# Editing a nanobody against an acidic site on acetylglutamate kinase

A surface that mixes carboxylates with histidines and nonpolar side chains poses a chemical problem: a binder must cover the oily patches without stripping water from charged groups and leaving them unpaired. The target here, acetylglutamate kinase from Alphaproteobacteria, presented such a surface, built largely from helices and loops.

Target sequence: MMSRLIPHHAAPPSLADLDTIAAAAFAEIPEELRRHVADVLIRVEDFPDEDVEREMELESPFDLLGLYRGSAMDIHAFGGVPGSVDMILLYRRPILDYWCETGEDLSTLVRHVLIHEIGHHFGLSDDDMSRIEDEV

Starting nanobody sequence: EVQLVESGGGVVQPGGSLRLSCAASGSGISVGIMYWYRQAAGIERELIATIGIGGRTDYVDSVKGRFTISRDNSENTMYLQMNSLRAEDTGLYYCAARIFKGDILRRYWGQGTLVTVSS

Predicted starting complex, target first:
């Protein structure tokens, strides 16, 4: 029997709960990945905003669980060095939807999303990512 | 181009065993939850087993204790060990998976492999 949790009918993890889980999950990421991200801000939102949906040509907002963004936001405004802090966005509703489907531990799921987004952003090979993801 | 390919189906006597494989291929992929479904003639496809990223498994009652799902993440491959096979296990066996390609997560299906349990 596969179990399923529907976020709107149970007391689903809040944005604040996911903030806490994400911080703990990041601390547990293998050193091989963490050394790439010396300083990163993790932000949790319910869904990708419309600009992200358009930019990435999403068929559904549920298709995107997280996204690594460089800190290029400051380049335009000041003509100086780009901002020094990268950002990882985690999308609560897509994450919870996948969590309900899988029955996985939520902390484990969030850690895998973080690993995937970091590895993808820094261009790690498929072999490296497979090895890292297997070290759960 | 992401693909799932099943193998290992065949004809087996009642009480026998088979091991199915499902391999995911594609550049830049990360395989999430994986599923086995089966479809007997004249019946809708039914989910029979799942295995998550962390190896957590779940089974429908009719296969518990007889079937074991497992995965090898380094090869992006899932297995279904089927023991104590019965005539009612005959059918097409499909694998499915949620797969990340880049930042995008979608569901993919294999083409199926036939298992026939007969004397």
């Amino acid at each position: 029997m596969m179990s399923r949790l529907i976020p709107h009918h149970a007391a689903p993890p809040s944005l604040a709960d996911l903030d806490t889980i994400a911080a703990a999950a990041f601390a547990e990421i293998p050193e091989e990945l963490r050394r790439h991200v010396a300083d990163v801000l993790i932000r949790v939102e319910d869904f990708p905003d419309e600009d992200v949906e358009r930019e990435m040509e999403l068929e559904s907002p549920f298709d995107l669980l997280g996204l690594y963004r460089g800190s290029a936001m400051d380049i335009h405004a000041f003509g100086g060095v780009p901002g020094s802090v990268d950002m990882i966005l985690l999308y609560r509703r897509p994450i919870l939807d996948y969590w309900c489907e899988t029955g996985e531990d939520l902390s484990t799921l969030v850690r895998h999303v973080l690993i995937h987004e970091i590895g993808h952003h820094f261009g790690l090979s498929d072999d490296d990512m497979s090895r890292i993801e297997d070290e759960v | 181009e992401v693909q799932l390919v099943e193998s290992g189906g065949g004809v087996v006597q009642p009480g026998g065993s088979l091991r199915l494989s499902c391999a995911a291929s594609g550049s830049g992929i990360s395989v999430g939850i994986m599923y086995w479904y089966r479809q007997a003639a004249g019946i809708e496809r039914e989910l029979i087993a799942t295995i998550g990223i962390g190896g957590r498994t779940d089974y429908v009652d009719s296969v518990k204790g007889r079937f074991t799902i497992s995965r090898d993440n380094s090869e992006n491959t899932m297995y279904l060990q089927m023991n104590s096979l019965r005539a009612e296990d005959t059918g097409l066996y499909y694998c499915a998976a949620r797969i990340f390609k880049g930042d995008i997560l979608r569901r993919y299906w294999g083409q199926g492999t036939l298992v026939t349990v007969s004397s």

Residues are numbered sequentially along each chain, without an antibody numbering scheme. All structures were predicted and all effects inferred by comparing computed interfaces; nothing was measured. Each step made one edit to the reference, the best design up to that point.

## Step 1: R106H

Binder R106, in CDR3, formed salt bridges with target E59 and D63. Changing it to histidine had no net effect on predicted binding, and the reference stood. H106 found no lasting partner, while binder F100 gained contact with target L65. The salt bridges apparently contributed little overall.

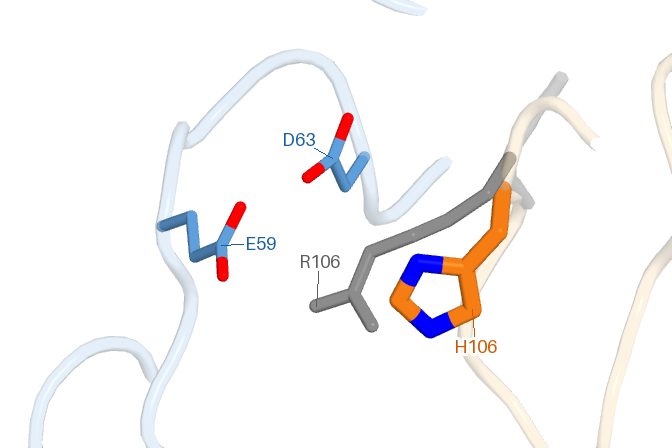
R106H beside target E59 and D63, with the old side chain gray, the new one orange and target residues blue. Here and below, any dashes link polar atoms that lie close in one sampled model; the text follows the consensus of the predictions, so the two can differ.

## Step 2: F100P

Binder F100, also in CDR3, rested against target H116. Proline in its place appeared unfavorable to modelled binding and was not kept. P100 only grazed H116, and despite new packing elsewhere, CDR1 lost hydrogen bonds to target Y98, D126 and E133. Removing the aromatic ring, or constraining the backbone, may have unsettled both loops.

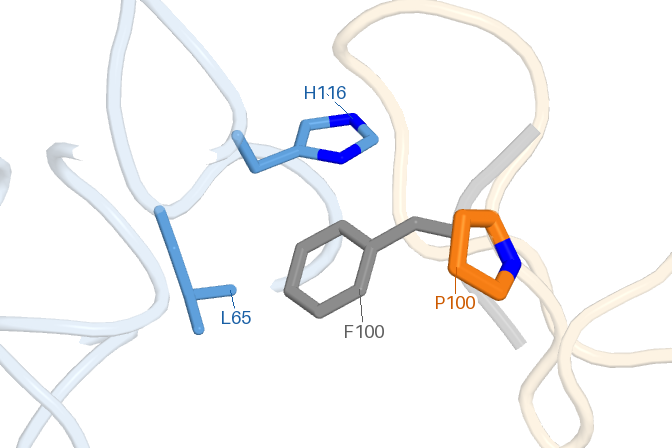
F100P with target L65 and H116.

## Step 3: F100Y

Tyrosine added a hydroxyl to the binder ring that lay against target H116. Predicted binding was higher, and F100Y entered the reference. Y100 preserved that packing, while binder S30 and G54 lost hydrogen bonds to target E133 and E104, respectively. A more polar ring might suit these surroundings, but the contacts did not explain the gain.

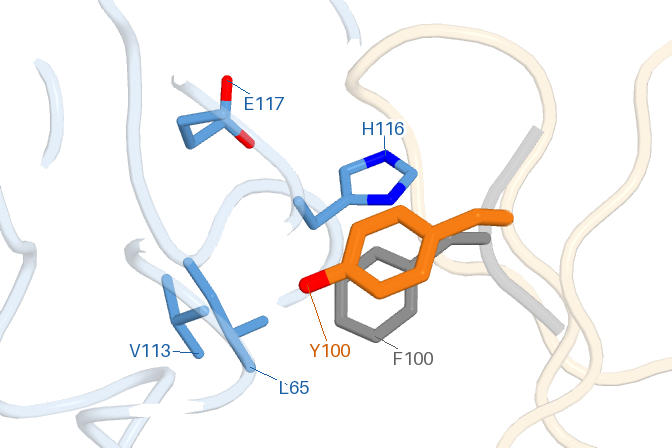
F100Y among target L65, V113, H116 and E117.

## Step 4: I33H

In CDR1, binder I33 touched target Y98 and T102 and made a backbone hydrogen bond to Y98. The change to histidine enhanced predicted binding and was carried forward. H33 retained those contacts, added hydrogen bonds to target Y98 and E104, and lay against E104. Imidazole probably suited this partly polar patch because it can both pack and hydrogen-bond.

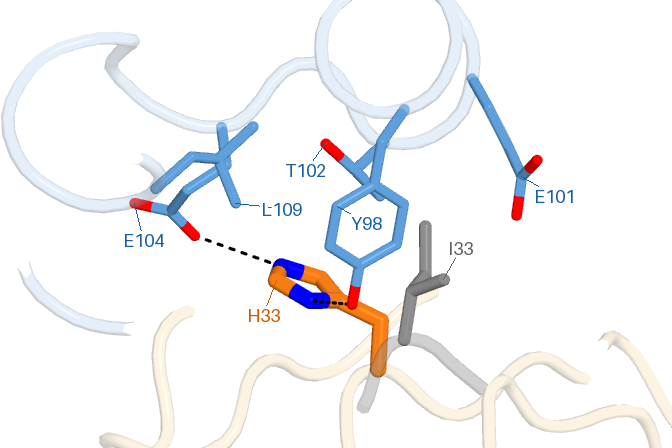
I33H with target Y98, T102 and E104.

## Step 5: R106N

Binder R106 now lay against target E59 and D63, forming a salt bridge with the latter. Asparagine here seemed inconsequential for computed binding, so arginine stayed. N106 scarcely reached D63, and binder H33 lost its hydrogen bond to target E104. Again the charge looked dispensable, perhaps because ion pairing barely repaid the cost of shedding water.

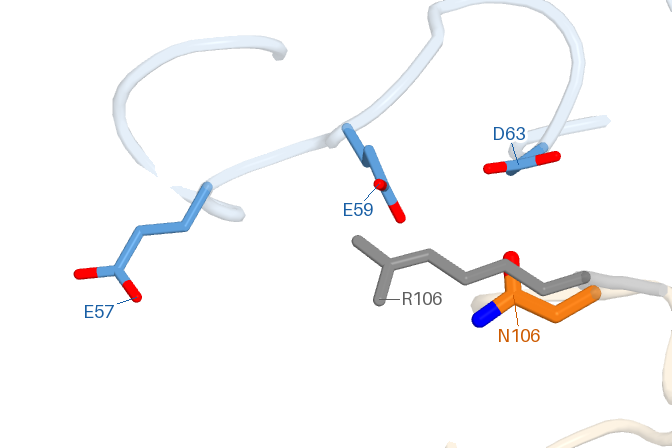
R106N near target E57, E59 and D63.

## Step 6: S30R

Binder S30, in CDR1, only brushed target H116. With arginine there, predicted binding held steady, and the edit was dropped. Yet R30 hydrogen-bonded to target H116, contacted D126 and M129, and paired with E133, while binder R98 gained a salt bridge to target D63. Immobilizing a long, flexible side chain may have offset these additions.

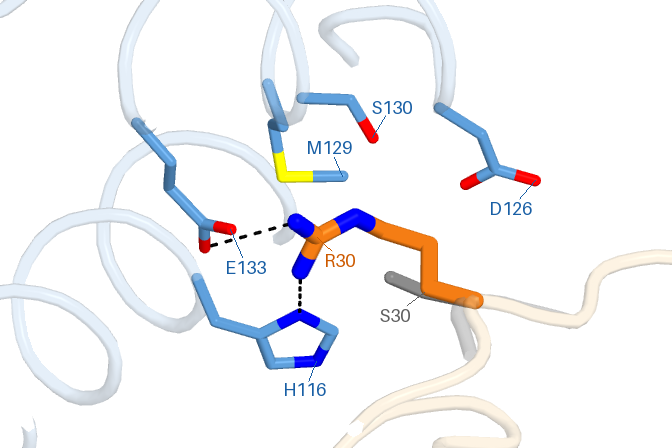
S30R with target H116, D126, M129 and E133.

## Step 7: I53F

In CDR2, binder I53 sat against target H112 and E133. Enlarging it to phenylalanine brought no net change in modelled binding, and isoleucine remained. F53 kept both partners and also reached target E104 and T108, suggesting that there was room for a ring but little reward for it.

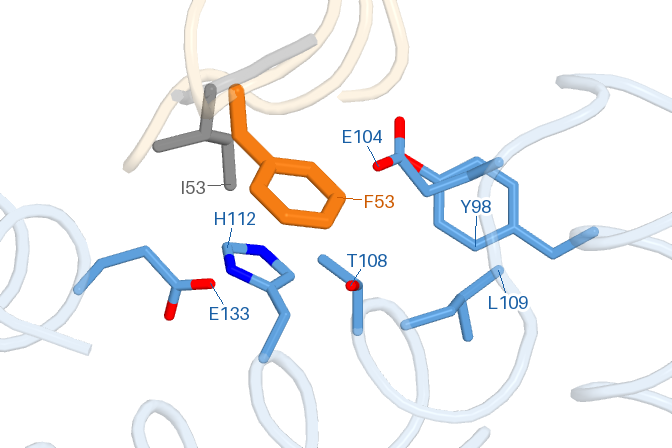
I53F among target E104, T108, H112 and E133.

## Step 8: R98I

Binder R98, in CDR3, formed salt bridges with target D97 and E101 and leaned on target Y98. Placed in the reference, isoleucine appeared strongly unfavorable to predicted binding and was discarded.

I98 touched target L65 and Y98 but could not pair with carboxylates, and the nanobody shifted on the target. Binder H33 and I53 lost contacts, while S30 and Y100 gained others. The arginine's salt bridges had probably helped set the orientation.

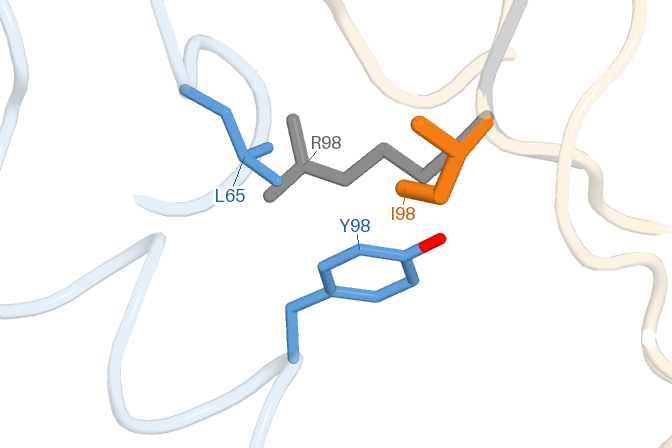
R98I with target L65 and Y98, the old binder superimposed on the new pose.

## Step 9: L105R

Binder L105, in CDR3, nestled against target L65 and Y98, its backbone hydrogen-bonded to that of target D63. With arginine, predicted binding was far lower, so leucine stayed. R105 kept the same partners, but target Y98 lost its backbone hydrogen bond with binder H33 and its packing with binder R98. A charge probably fitted poorly on this nonpolar patch and disturbed its neighbors.

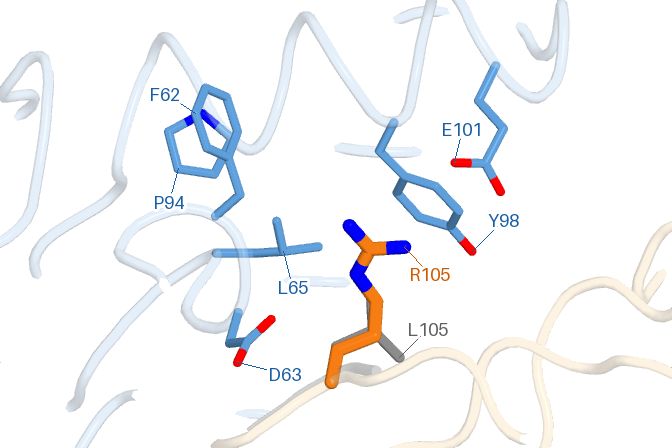
L105R beside target D63, L65 and Y98.

## Step 10: R56Q

Binder R56, in CDR2, rested on target E104. Exchanging it for glutamine had no net effect on computed binding, leaving the reference unchanged. Q56 made only glancing contact with target E104 and D105, and binder H33 lost a hydrogen bond to target Y98. Despite the acidic neighbors, positive charge seemed unnecessary here.

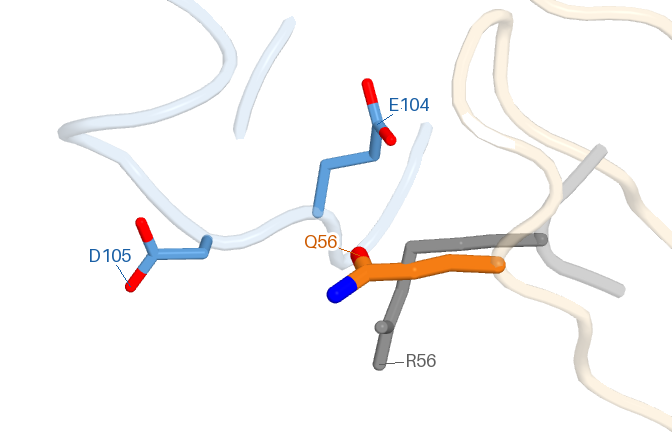
R56Q near target E104 and D105.

## Step 11: Y100V

Valine replaced binder Y100, whose ring lay on target H116. The edit seemed highly unfavorable to predicted binding and was rejected. The model could not place this variant reliably, so its contacts could not be interpreted. Together with the proline result, this suggested that the position needed an aromatic ring's reach and flat face.

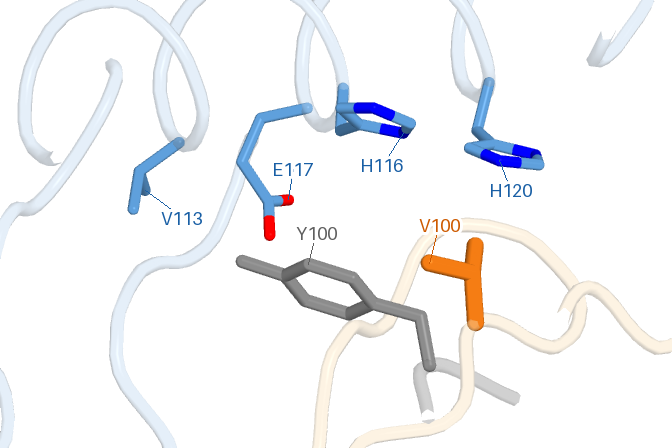
Y100V with target V113, H116, E117 and H120.

## Step 12: D103I

Binder D103, in CDR3, touched target M56 and L67 and hydrogen-bonded to H120, but sat near the negative charge of target E117. For isoleucine, modelled binding was lower, and aspartate was retained.

I103 contacted target M56, L64, E117 and H120 without the hydrogen bond, and binder H33 lost one to target Y98. A small polar group was apparently worth more than relief from charge repulsion.

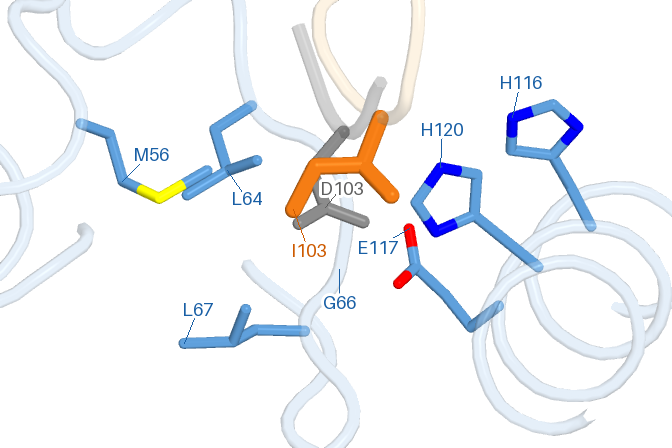
D103I among target M56, L64, L67, E117 and H120.

## Step 13: G54Y

Binder G54, in CDR2, had no persistent contact with the target. Replacing it with tyrosine enhanced predicted binding, and this design became the reference. Y54 lay against target T108, E133 and V136 and hydrogen-bonded to E133. Covering this surface seemingly outweighed the losses at binder H33, which gave up its side-chain hydrogen bonds to target Y98 and E104 and its packing against E104.

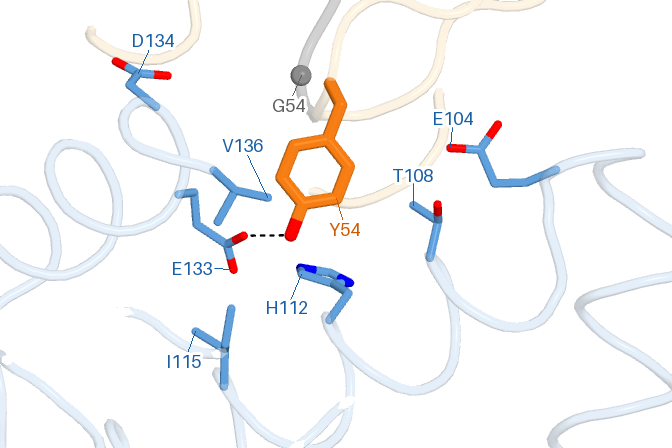
G54Y with target T108, H112, E133 and V136.

## Step 14: R106Q

In this reference, binder R106 formed salt bridges with target E59 and D63. Glutamine appeared to make no difference to predicted binding and was not adopted. Q106 hydrogen-bonded to both carboxylates, while binder Y54 switched its hydrogen bond from target E133 to H112. As with histidine and asparagine, the position seemed not to depend on charge.

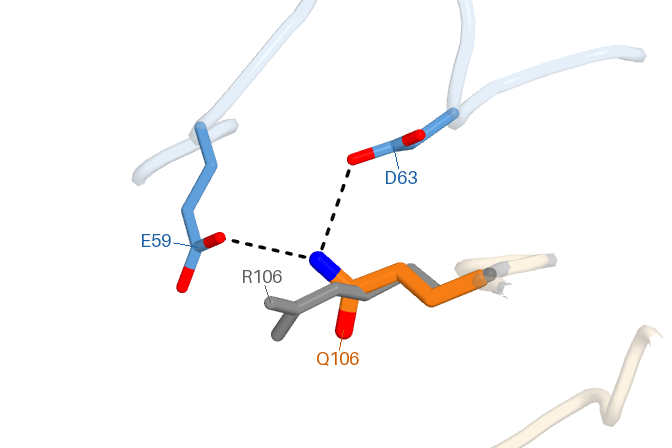
R106Q beside target E59 and D63.

## Step 15: D103W

Binder D103 still touched target M56 and L67, close to E117. With tryptophan, computed binding was much lower, and the edit was set aside. W103 kept both packing partners and added target H120, so the contacts alone did not explain the drop. As with isoleucine, a larger, less polar side chain may have suited this part of the loop poorly.

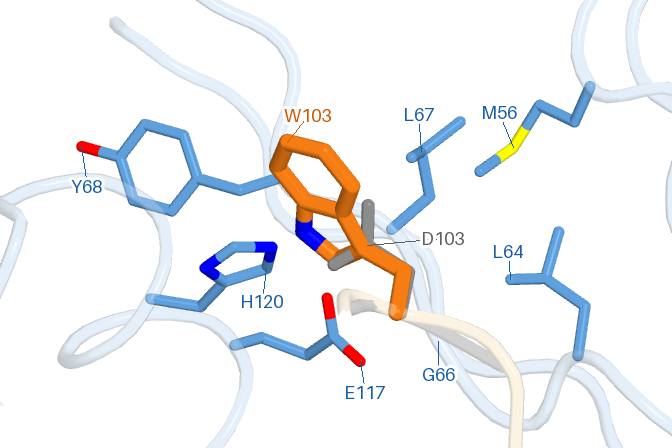
D103W among target M56, L67, E117 and H120.

## Step 16: R56Y

Binder R56 lay on target E104 and hydrogen-bonded to the backbone of target G103. The change to tyrosine had no net effect on predicted binding, so arginine remained. Y56 rested against both residues without that hydrogen bond. Like glutamine, it suggested a tolerant position.

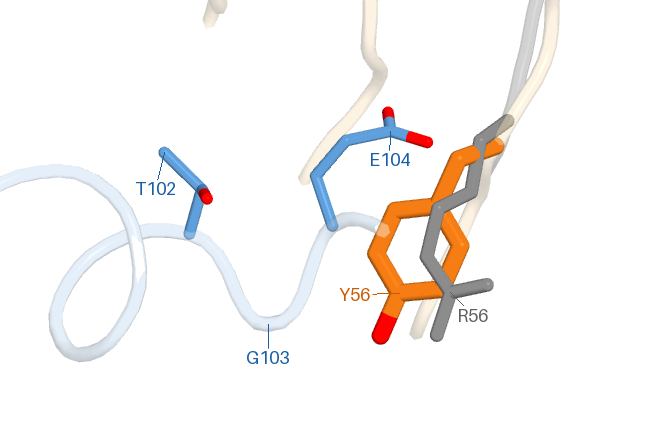
R56Y with target T102, G103 and E104.

## Step 17: Y59F

Binder Y59, in CDR2, only skimmed target M1 and M2. Phenylalanine seemed inconsequential for modelled binding and was not kept. F59 made no consistent contact, although binder Y100 gained packing against target H112. The hydroxyl at position 59 had probably contributed little.

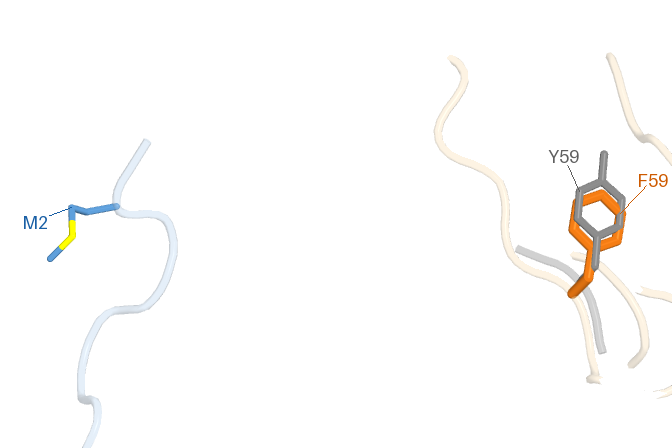
Y59F near target M2.

## The design with I33H, G54Y and F100Y

The best design overall carried these three edits. Its predicted binding was far better than that of the starting nanobody, and its interface was modelled with confidence.

Final sequence: EVQLVESGGGVVQPGGSLRLSCAASGSGISVGHMYWYRQAAGIERELIATIGIYGRTDYVDSVKGRFTISRDNSENTMYLQMNSLRAEDTGLYYCAARIYKGDILRRYWGQGTLVTVSS

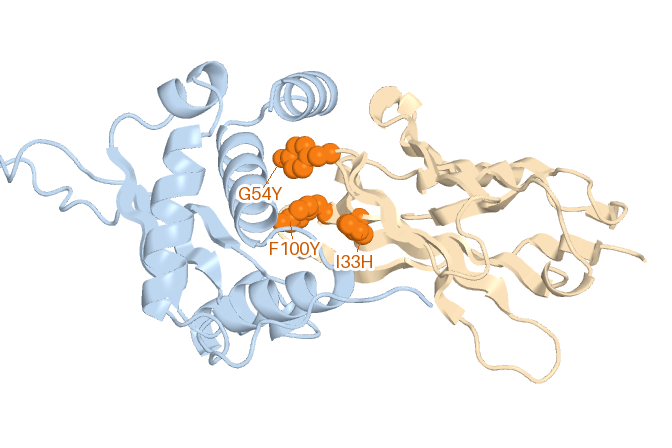
The final complex, with the target pale blue, the binder pale orange and the side chains from I33H, G54Y and F100Y as orange spheres.

## What this target wants from a binder

The predictions favored a CDR3 with arginine at binder position 98 to pair with target E101, leucine at 105 against target L65 and Y98, and a small polar aspartate at 103. At binder position 100 they favored an aromatic ring against target H116, with tyrosine ahead of phenylalanine. The other loops benefited from rings able to both pack and hydrogen-bond: histidine at 33 beside target Y98 and T102, and tyrosine at 54 against target T108, E133 and V136.

Binder positions 30, 53, 56, 59 and 106 tolerated the replacements tried without predicted gain, even when salt bridges or packing were added. The edits to avoid, by these predictions, were removing the charge at 98, introducing one at 105, losing the aromatic ring at 100, and placing nonpolar bulk at 103.